Researcher: A tryptophan sits in a loop beside a helix that mixes arginines with leucine and valines. That is the site on our target, the Fla cluster protein FlaD from an unclassified Halorubrum, and the binder is a nanobody, numbered sequentially.

Target: MSPDTRRDDGDRRSLEGAARSAAFTELLQRQRGSRGSVGGGDDGRPYLPAVPAAPNAEHEIGEWLGSLVDVGGHFRTRDALAYYAEVGWIAPDVADALGRRLPGFDAPEDDRPFTPADHRLSLVSVVRLAAYTADRR

Starting nanobody: QVQLVESGGGLVQAGGTLKLSCAASGSISDLIQMAWYRQAPGKQRELVASIFEDGDTIYADSVKGRFTISKDNAENTLYLRMNSLKPEDTAVYYCKALRLDGLLPYEYWGQGTQVTVSS

This is the structural model for those sequences.
Amino acid sequence: MSPDTRRDDGDRRSLEGAARSAAFTELLQRQRGSRGSVGGGDDGRPYLPAVPAAPNAEHEIGEWLGSLVDVGGHFRTRDALAYYAEVGWIAPDVADALGRRLPGFDAPEDDRPFTPADHRLSLVSVVRLAAYTADRR
Amino acid sequence: QVQLVESGGGLVQAGGTLKLSCAASGSISDLIQMAWYRQAPGKQRELVASIFEDGDTIYADSVKGRFTISKDNAENTLYLRMNSLKPEDTAVYYCKALRLDGLLPYEYWGQGTQVTVSS
């Protein structure tokens, strides 16, 4: 629970703002209880191992990151990307590269914690981006 | 919990047409993606085409304009219509489905169907 209000004062240390969101808690608990597989033909590797270079992929990335920032703001989005790397949806390098793009998006007037539905949309976006990195590489 | 059964493969001459089918059954209410992949001998498996729950599609450059992916939601069957087939399209074609259980993604694969394009 978080009583919410947002906090932009940083909480670099406050674990409450990021680690305690309902969506992050649910994601962590489900990963510990079961190992879903998103593998694209490889064992246990991140589903999106690299940022795709195709022009359509750049558009998809922009739309995805913009929608995350519009919902949760920059801080929650950066933490979500890190969490997606932790659960194996994207490589750590991908999370870092995408996180560096976040300052290019305007902060929303109102933000909220991510819900499981928001993270489901992120997974769909990850799957779409992986299609642009086709195995022919 | 998801079973995928491909059909429609075979031998065809270059320039010909084939239509692959993949019937999905089991726990299919939360499929967010279905896709066709192919693997030629000695090569890595590669994406051919993908369709998402909102109907959007993605194609590999090598098949764009020649192949069409579609899904019949009433019959839970994925199709790949392959026109203007070339010898380099020769491969085993696999159906894939991605199901979410909450936020946990699970992939399911069919056994594959052989497509052989003779020159």

Modeller: All the structures and outcomes here are computational predictions, and none has been measured experimentally. The nanobody's CDR3 begins against the target's Trp89 and the helical residues His119, Arg120, Leu123 and Val127, while CDR2 meets Arg128 and Tyr132 further along.

Researcher: What happens with Leu104 to Gly and Tyr106 to Leu, both in CDR3?

Modeller: This mutant ranks far lower. Originally Leu104 rests against the target's Arg30 and Tyr106 hydrogen-bonds to Ser34. The substitutions remove a side chain and a hydroxyl, which could loosen the loop, but the pose is too uncertain to tell.

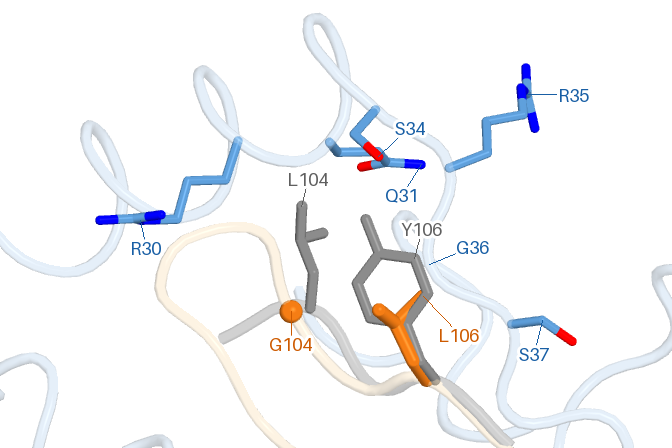
Leu104 to Gly and Tyr106 to Leu, overlaid on the earlier pose near Arg30 and Ser34, with old side chains gray, new ones orange and target residues blue. Here and below, any dashes link polar atoms that lie close in one sampled model; the text goes by what most predictions agree on, which may be fewer bonds.

Researcher: And Phe52 to Glu and Asp56 to Glu in CDR2, with Tyr106 to Ser?

Modeller: Predicted affinity is much lower, with no reliable placement. The starting Phe52 covers the target's Val127 and Arg128, Asp56 forms a salt bridge with Arg128, and Tyr106 reaches Ser34. Trading a ring for more charge near the target's Glu60 may hurt, as may shortening residue 106.

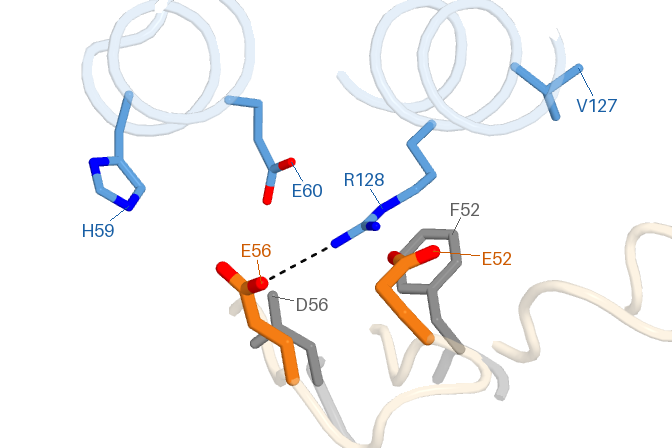
Phe52 to Glu and Asp56 to Glu near Glu60, Val127 and Arg128.

Researcher: What about Leu98 to Val and Leu100 to Ile in CDR3?

Modeller: This pair is predicted to bind more tightly and becomes the running best. Val98 still meets the target's Val127, and Ile100 adds Val124 to the leucine's contacts with Arg120 and Leu123. The pose shifts: Leu103 gains a backbone hydrogen bond to Trp89, Pro105 and Glu107 reach Tyr47, and Phe52 leaves Val127. Side chains branched near the backbone may fit this helix more snugly.

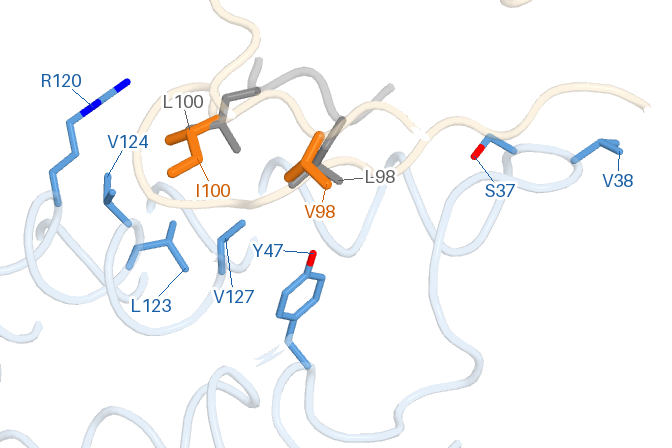
Leu98 to Val and Leu100 to Ile beside Arg120, Leu123, Val124 and Val127.

Researcher: How do Gln33 to Leu in CDR1 and Leu104 to Asp fare?

Modeller: The ranking is about the same, so the running best stays. Leu33 sits against the target's Val127, which glutamine only brushed. Asp104 exchanges leucine's contacts with Leu27 and Arg30 for Ser37 and a hydrogen bond to Gln31, suggesting that this position tolerates a polar residue.

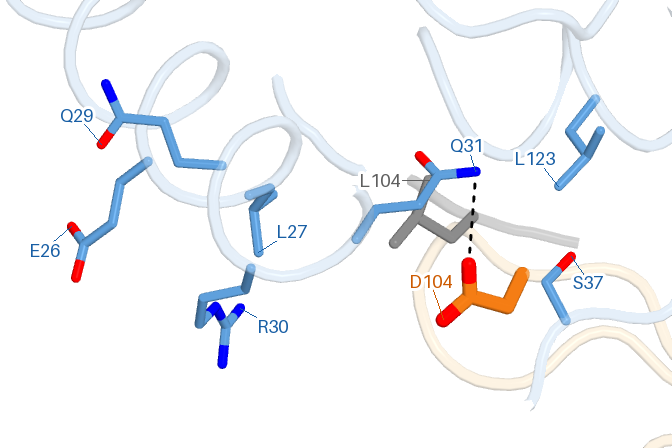
Leu104 to Asp near Leu27, Arg30, Gln31 and Ser37.

Researcher: And Asp101 to Glu with Leu103 to Tyr, in CDR3?

Modeller: Predicted affinity is essentially unchanged, and neither is kept. Glu101 loses the aspartate's salt bridge to the target's Arg30. Tyr103 retains Arg120 and the backbone bond to Trp89, but its side chain leaves Ala23, Trp89 and His119 for Leu27 and Pro116. The new contacts may offset the losses.

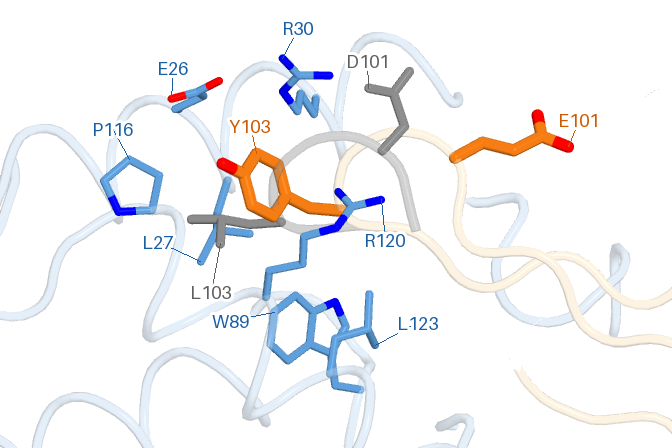
Asp101 to Glu and Leu103 to Tyr around Leu27, Arg30, Trp89 and Pro116.

Researcher: What do Phe52 to Trp and, in CDR3, Gly102 to Tyr do?

Modeller: The mutant is predicted to bind more weakly. Trp52 adds the target's Val127 to the existing contacts with Arg128 and Ala131, while Tyr102 grazes Glu26 and Arg30 where glycine grazed Glu26 and Arg120. These contacts do not explain the decline.

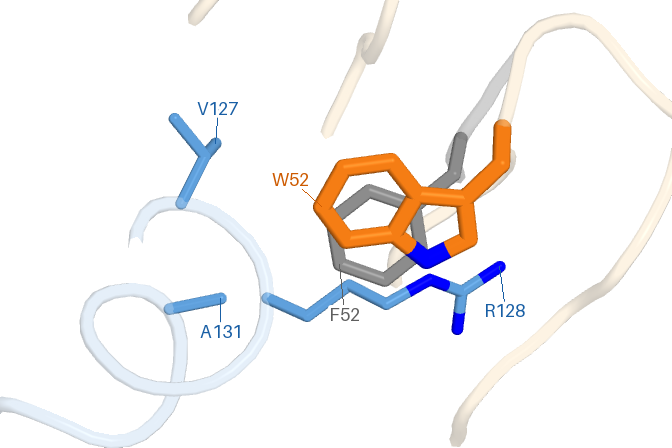
Phe52 to Trp beside Val127, Arg128 and Ala131.

Researcher: What about Leu104 to Pro with Glu107 to Ile, also in CDR3?

Modeller: It ranks much lower, and the model cannot place it with confidence. In the running best, Leu104 touches the target's Leu27 and Arg30, and Glu107 hydrogen-bonds to Tyr47. Isoleucine's side chain cannot make that bond, and proline may distort the loop.

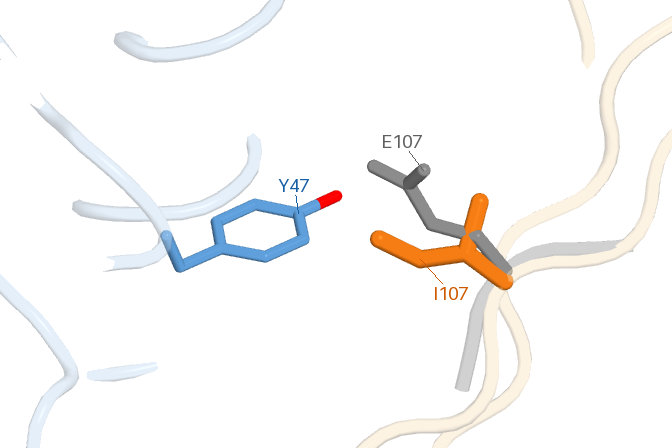
Glu107 to Ile, overlaid on the earlier pose beside Tyr47.

Researcher: And Gly55 to Asp in CDR2 with Pro105 to Ile in CDR3?

Modeller: Predicted affinity is higher, making this the running best. Residue 55 has no lasting target contact in either form. Ile105 keeps proline's contacts with the target's Tyr47 and Leu123, adds Val127, and makes a backbone hydrogen bond to Gln31, although Leu103 loses its bond to Trp89. Wider hydrophobic coverage is a plausible reason, but the substitutions are not separated.

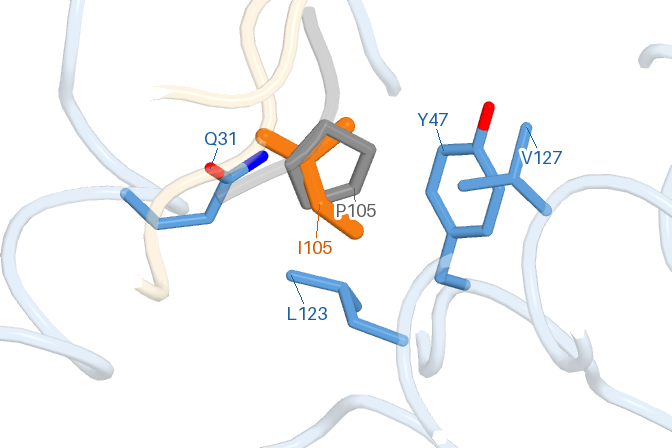
Pro105 to Ile among Gln31, Tyr47, Leu123 and Val127.

Researcher: How about Lys96 to Glu, Val98 to Tyr and Tyr108 to Gly, all in CDR3?

Modeller: That mutant is predicted to bind far more weakly. Residues 96 and 108 lose faint contacts with the target's Tyr47 and Ser37, respectively. Tyr98 still meets Val127, but the pose moves, Glu107 loses Tyr47, and the nanobody's Asp61 approaches the like-charged Asp135. The bulkier residue 98 may contribute to that displacement.

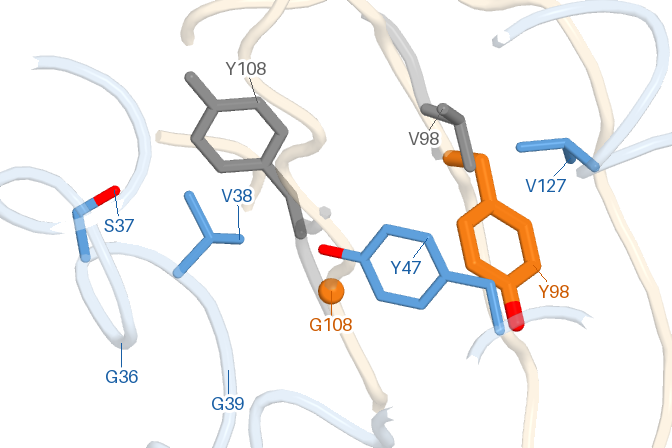
Val98 to Tyr and Tyr108 to Gly near Ser37, Tyr47 and Val127.

Researcher: What follows from Ile100 to Pro and Leu103 to Phe?

Modeller: Predicted affinity is far lower. Pro100 loses the target's Val124 and only skims Arg120 and Leu123. Phe103 makes a backbone bond to Trp89 but gives up leucine's packing against Phe24, Trp89, His119 and Arg120. The pose shifts and Glu107 leaves Tyr47; new contacts from Ile32, Gln33 and Ile105 apparently cannot compensate.

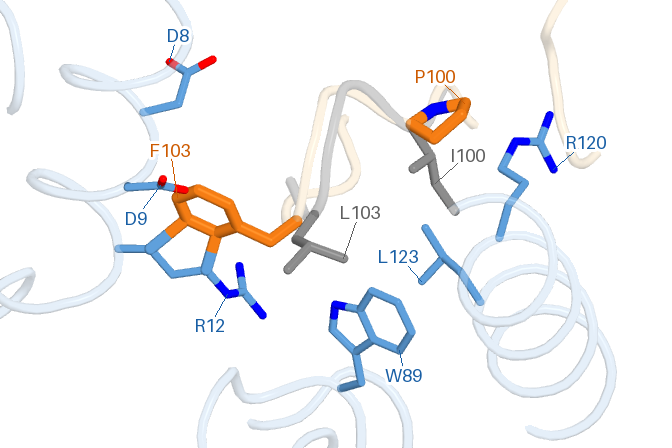
Ile100 to Pro and Leu103 to Phe near Trp89, Arg120 and Leu123, with the old binder overlaid on the new pose.

Researcher: And Ile32 to Val with Gln33 to Ala, in CDR1?

Modeller: This one ranks lower. Ile32 lies against the target's Val124 and Val127, which valine scarcely reaches, and Ala33 loses a marginal contact with Ala131. The nanobody's Lys96 also nears the positive Arg136. Thinner packing and charge repulsion could both matter.

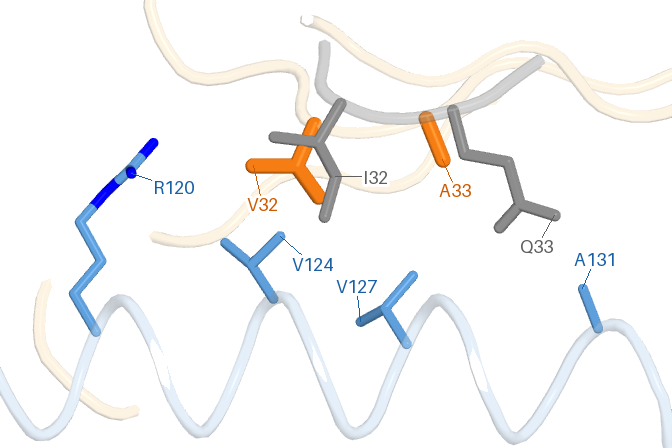
Ile32 to Val and Gln33 to Ala facing Val124, Val127 and Ala131.

Researcher: What about Ile58 to Glu in CDR2 with Tyr108 to Trp?

Modeller: The pair is predicted to bind more weakly. Glu58 replaces packing against the target's Tyr132 with a hydrogen bond to Asn56, and Trp108 loses the slight touch on Ser37. Although Ile100 gains Val127, uncovering the aromatic ring may cost more.

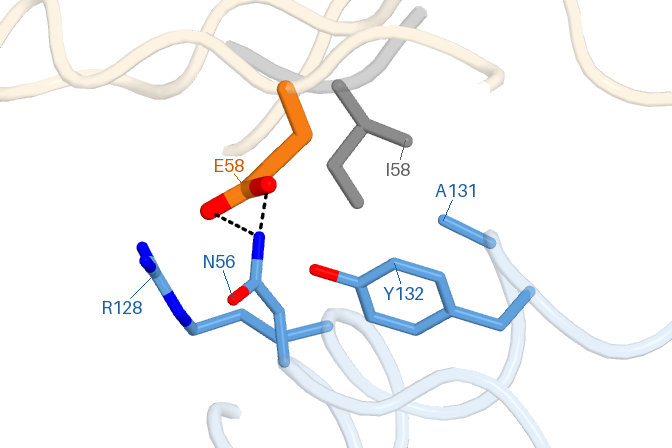
Ile58 to Glu near Asn56 and Tyr132.

Researcher: And Gln33 to Met with Val98 to Trp?

Modeller: Predicted affinity is lower. Met33 firms up weak contacts with the target's Val127 and Ala131, and Trp98 keeps Val127 while adding a hydrogen bond to Tyr47. The contacts offer no explanation, though both mutants with an aromatic residue 98 lose ground.

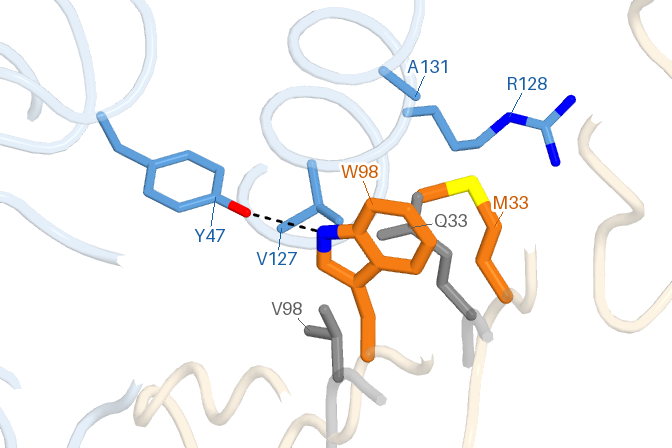
Gln33 to Met and Val98 to Trp around Tyr47, Val127 and Ala131.

Researcher: How do Ile100 to Val and Leu103 to Val compare?

Modeller: They rank lower than the running best. Val100 retains the target's Leu123 but loses Arg120 and Val124. Val103 touches Trp89 and bonds to it through the backbone, but loses Phe24, His119 and Arg120. The pose shifts, bringing Gln33 onto Val127, and valines seem too short to span the original surface.

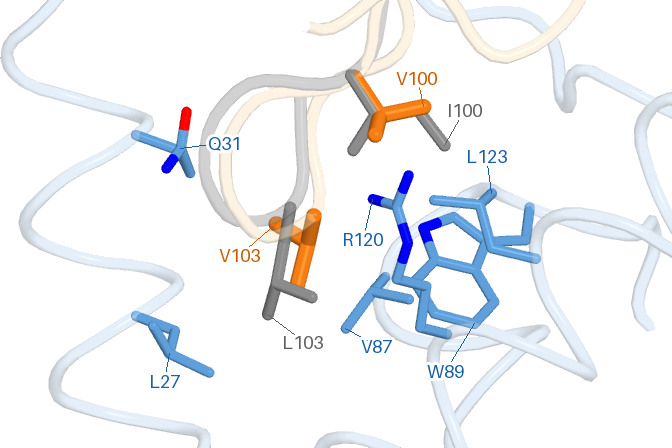
Ile100 to Val and Leu103 to Val near Trp89, Arg120 and Leu123, with the old binder overlaid on the new pose.

Researcher: What about Asp56 to Leu and Ile105 to Pro?

Modeller: This mutant is predicted to bind more weakly. Leu56 removes a like charge near the target's Glu60 but forfeits the Arg128 salt bridge. In a shifted pose, Pro105 keeps Tyr47 and Leu123 but loses Val127 and the backbone bond to Gln31. Either substitution could be responsible.

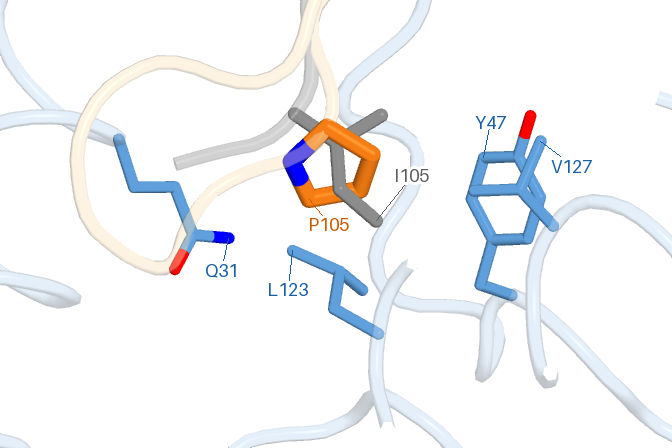
Ile105 to Pro among Gln31, Tyr47, Leu123 and Val127.

Researcher: And Asp56 to Ser, Gly102 to Asp and Leu104 to Glu?

Modeller: The mutant ranks higher and becomes the running best. Ser56 replaces the salt bridge to the target's Arg128 with a hydrogen bond, without putting charge beside Glu60. Where glycine only grazed Arg120, Asp102 forms a salt bridge and a backbone hydrogen bond with Arg30. Glu104 gives up Leu27, Leu28 and Gln31, just brushing Arg30 and Leu123. Better charge matching probably helps, though no substitution is isolated.

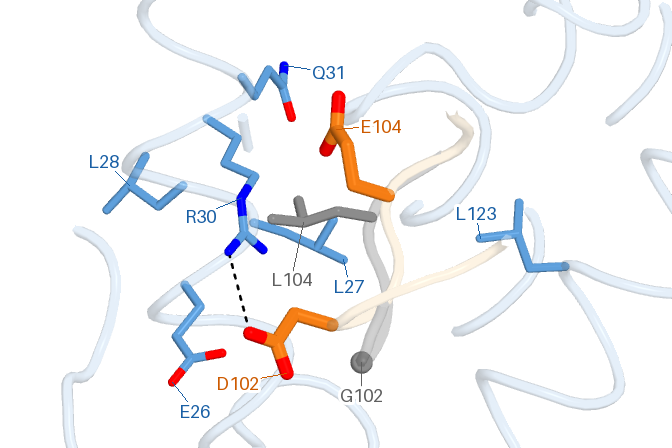
Gly102 to Asp and Leu104 to Glu near Leu27, Arg30 and Gln31.

Researcher: What happens with Phe52 to Met and Ile105 to Phe?

Modeller: Predicted affinity is lower. Met52 preserves contact with the target's Arg128, while Phe105 keeps Tyr47 and Leu123 but loses Val127. Gln33, Lys96 and Leu103 gain contacts, yet a flat ring may fit here less well than isoleucine.

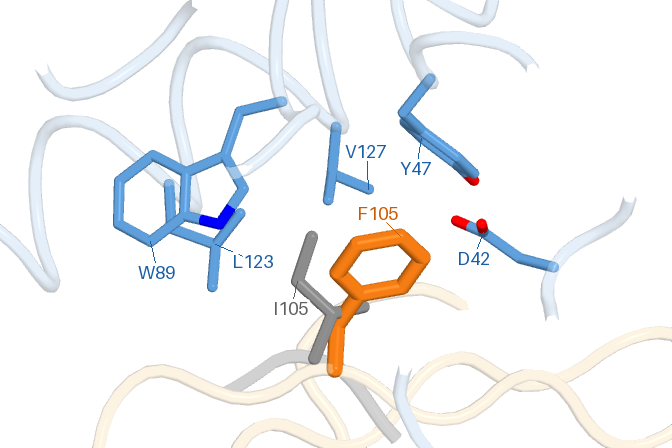
Ile105 to Phe beside Tyr47, Leu123 and Val127.

Researcher: Which design is best overall?

Modeller: The one combining Gly55 to Asp, Asp56 to Ser, Leu98 to Val, Leu100 to Ile, Gly102 to Asp, Leu104 to Glu and Pro105 to Ile. It ranks far higher than the start, with a confidently modelled interface.

Final nanobody: QVQLVESGGGLVQAGGTLKLSCAASGSISDLIQMAWYRQAPGKQRELVASIFEDDSTIYADSVKGRFTISKDNAENTLYLRMNSLKPEDTAVYYCKAVRIDDLEIYEYWGQGTQVTVSS

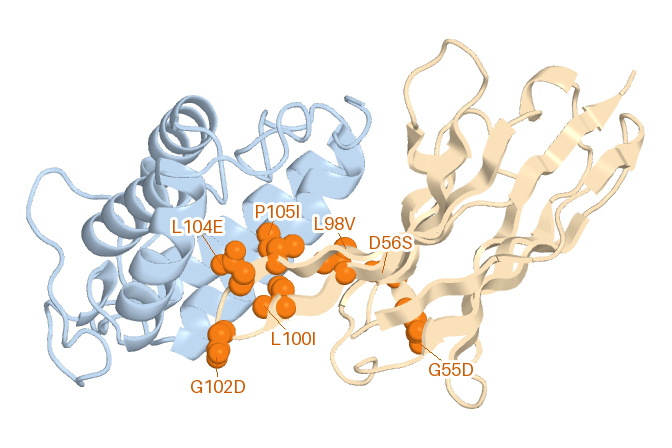
The final complex, with the target pale blue, the nanobody pale orange and side chains that differ from the start as orange spheres.

Researcher: So what does this target want from a binder?

Modeller: The predictions favor branched aliphatic side chains along its helix: the nanobody's Ile32, Val98, Ile100 and Ile105 together cover Leu123, Val124 and Val127. Leu103 fits against Trp89, His119 and Arg120, and Ile58 against Tyr132. Around them, the predictions favor matched polar partners: Asp102 for the target's Arg30, Glu107 for Tyr47, and Asp54 and Ser56 for Arg128, with Phe52 alongside. Position 104 tolerates an acid.

Because the substitutions come in groups, the cautions are inferences. The predictions disfavor aromatics at 98 and 105, shorter side chains at 32, 100 and 103, an acid at 58, proline at 100, 104 or 105, and losing the polar groups that reach Arg128 and Tyr47.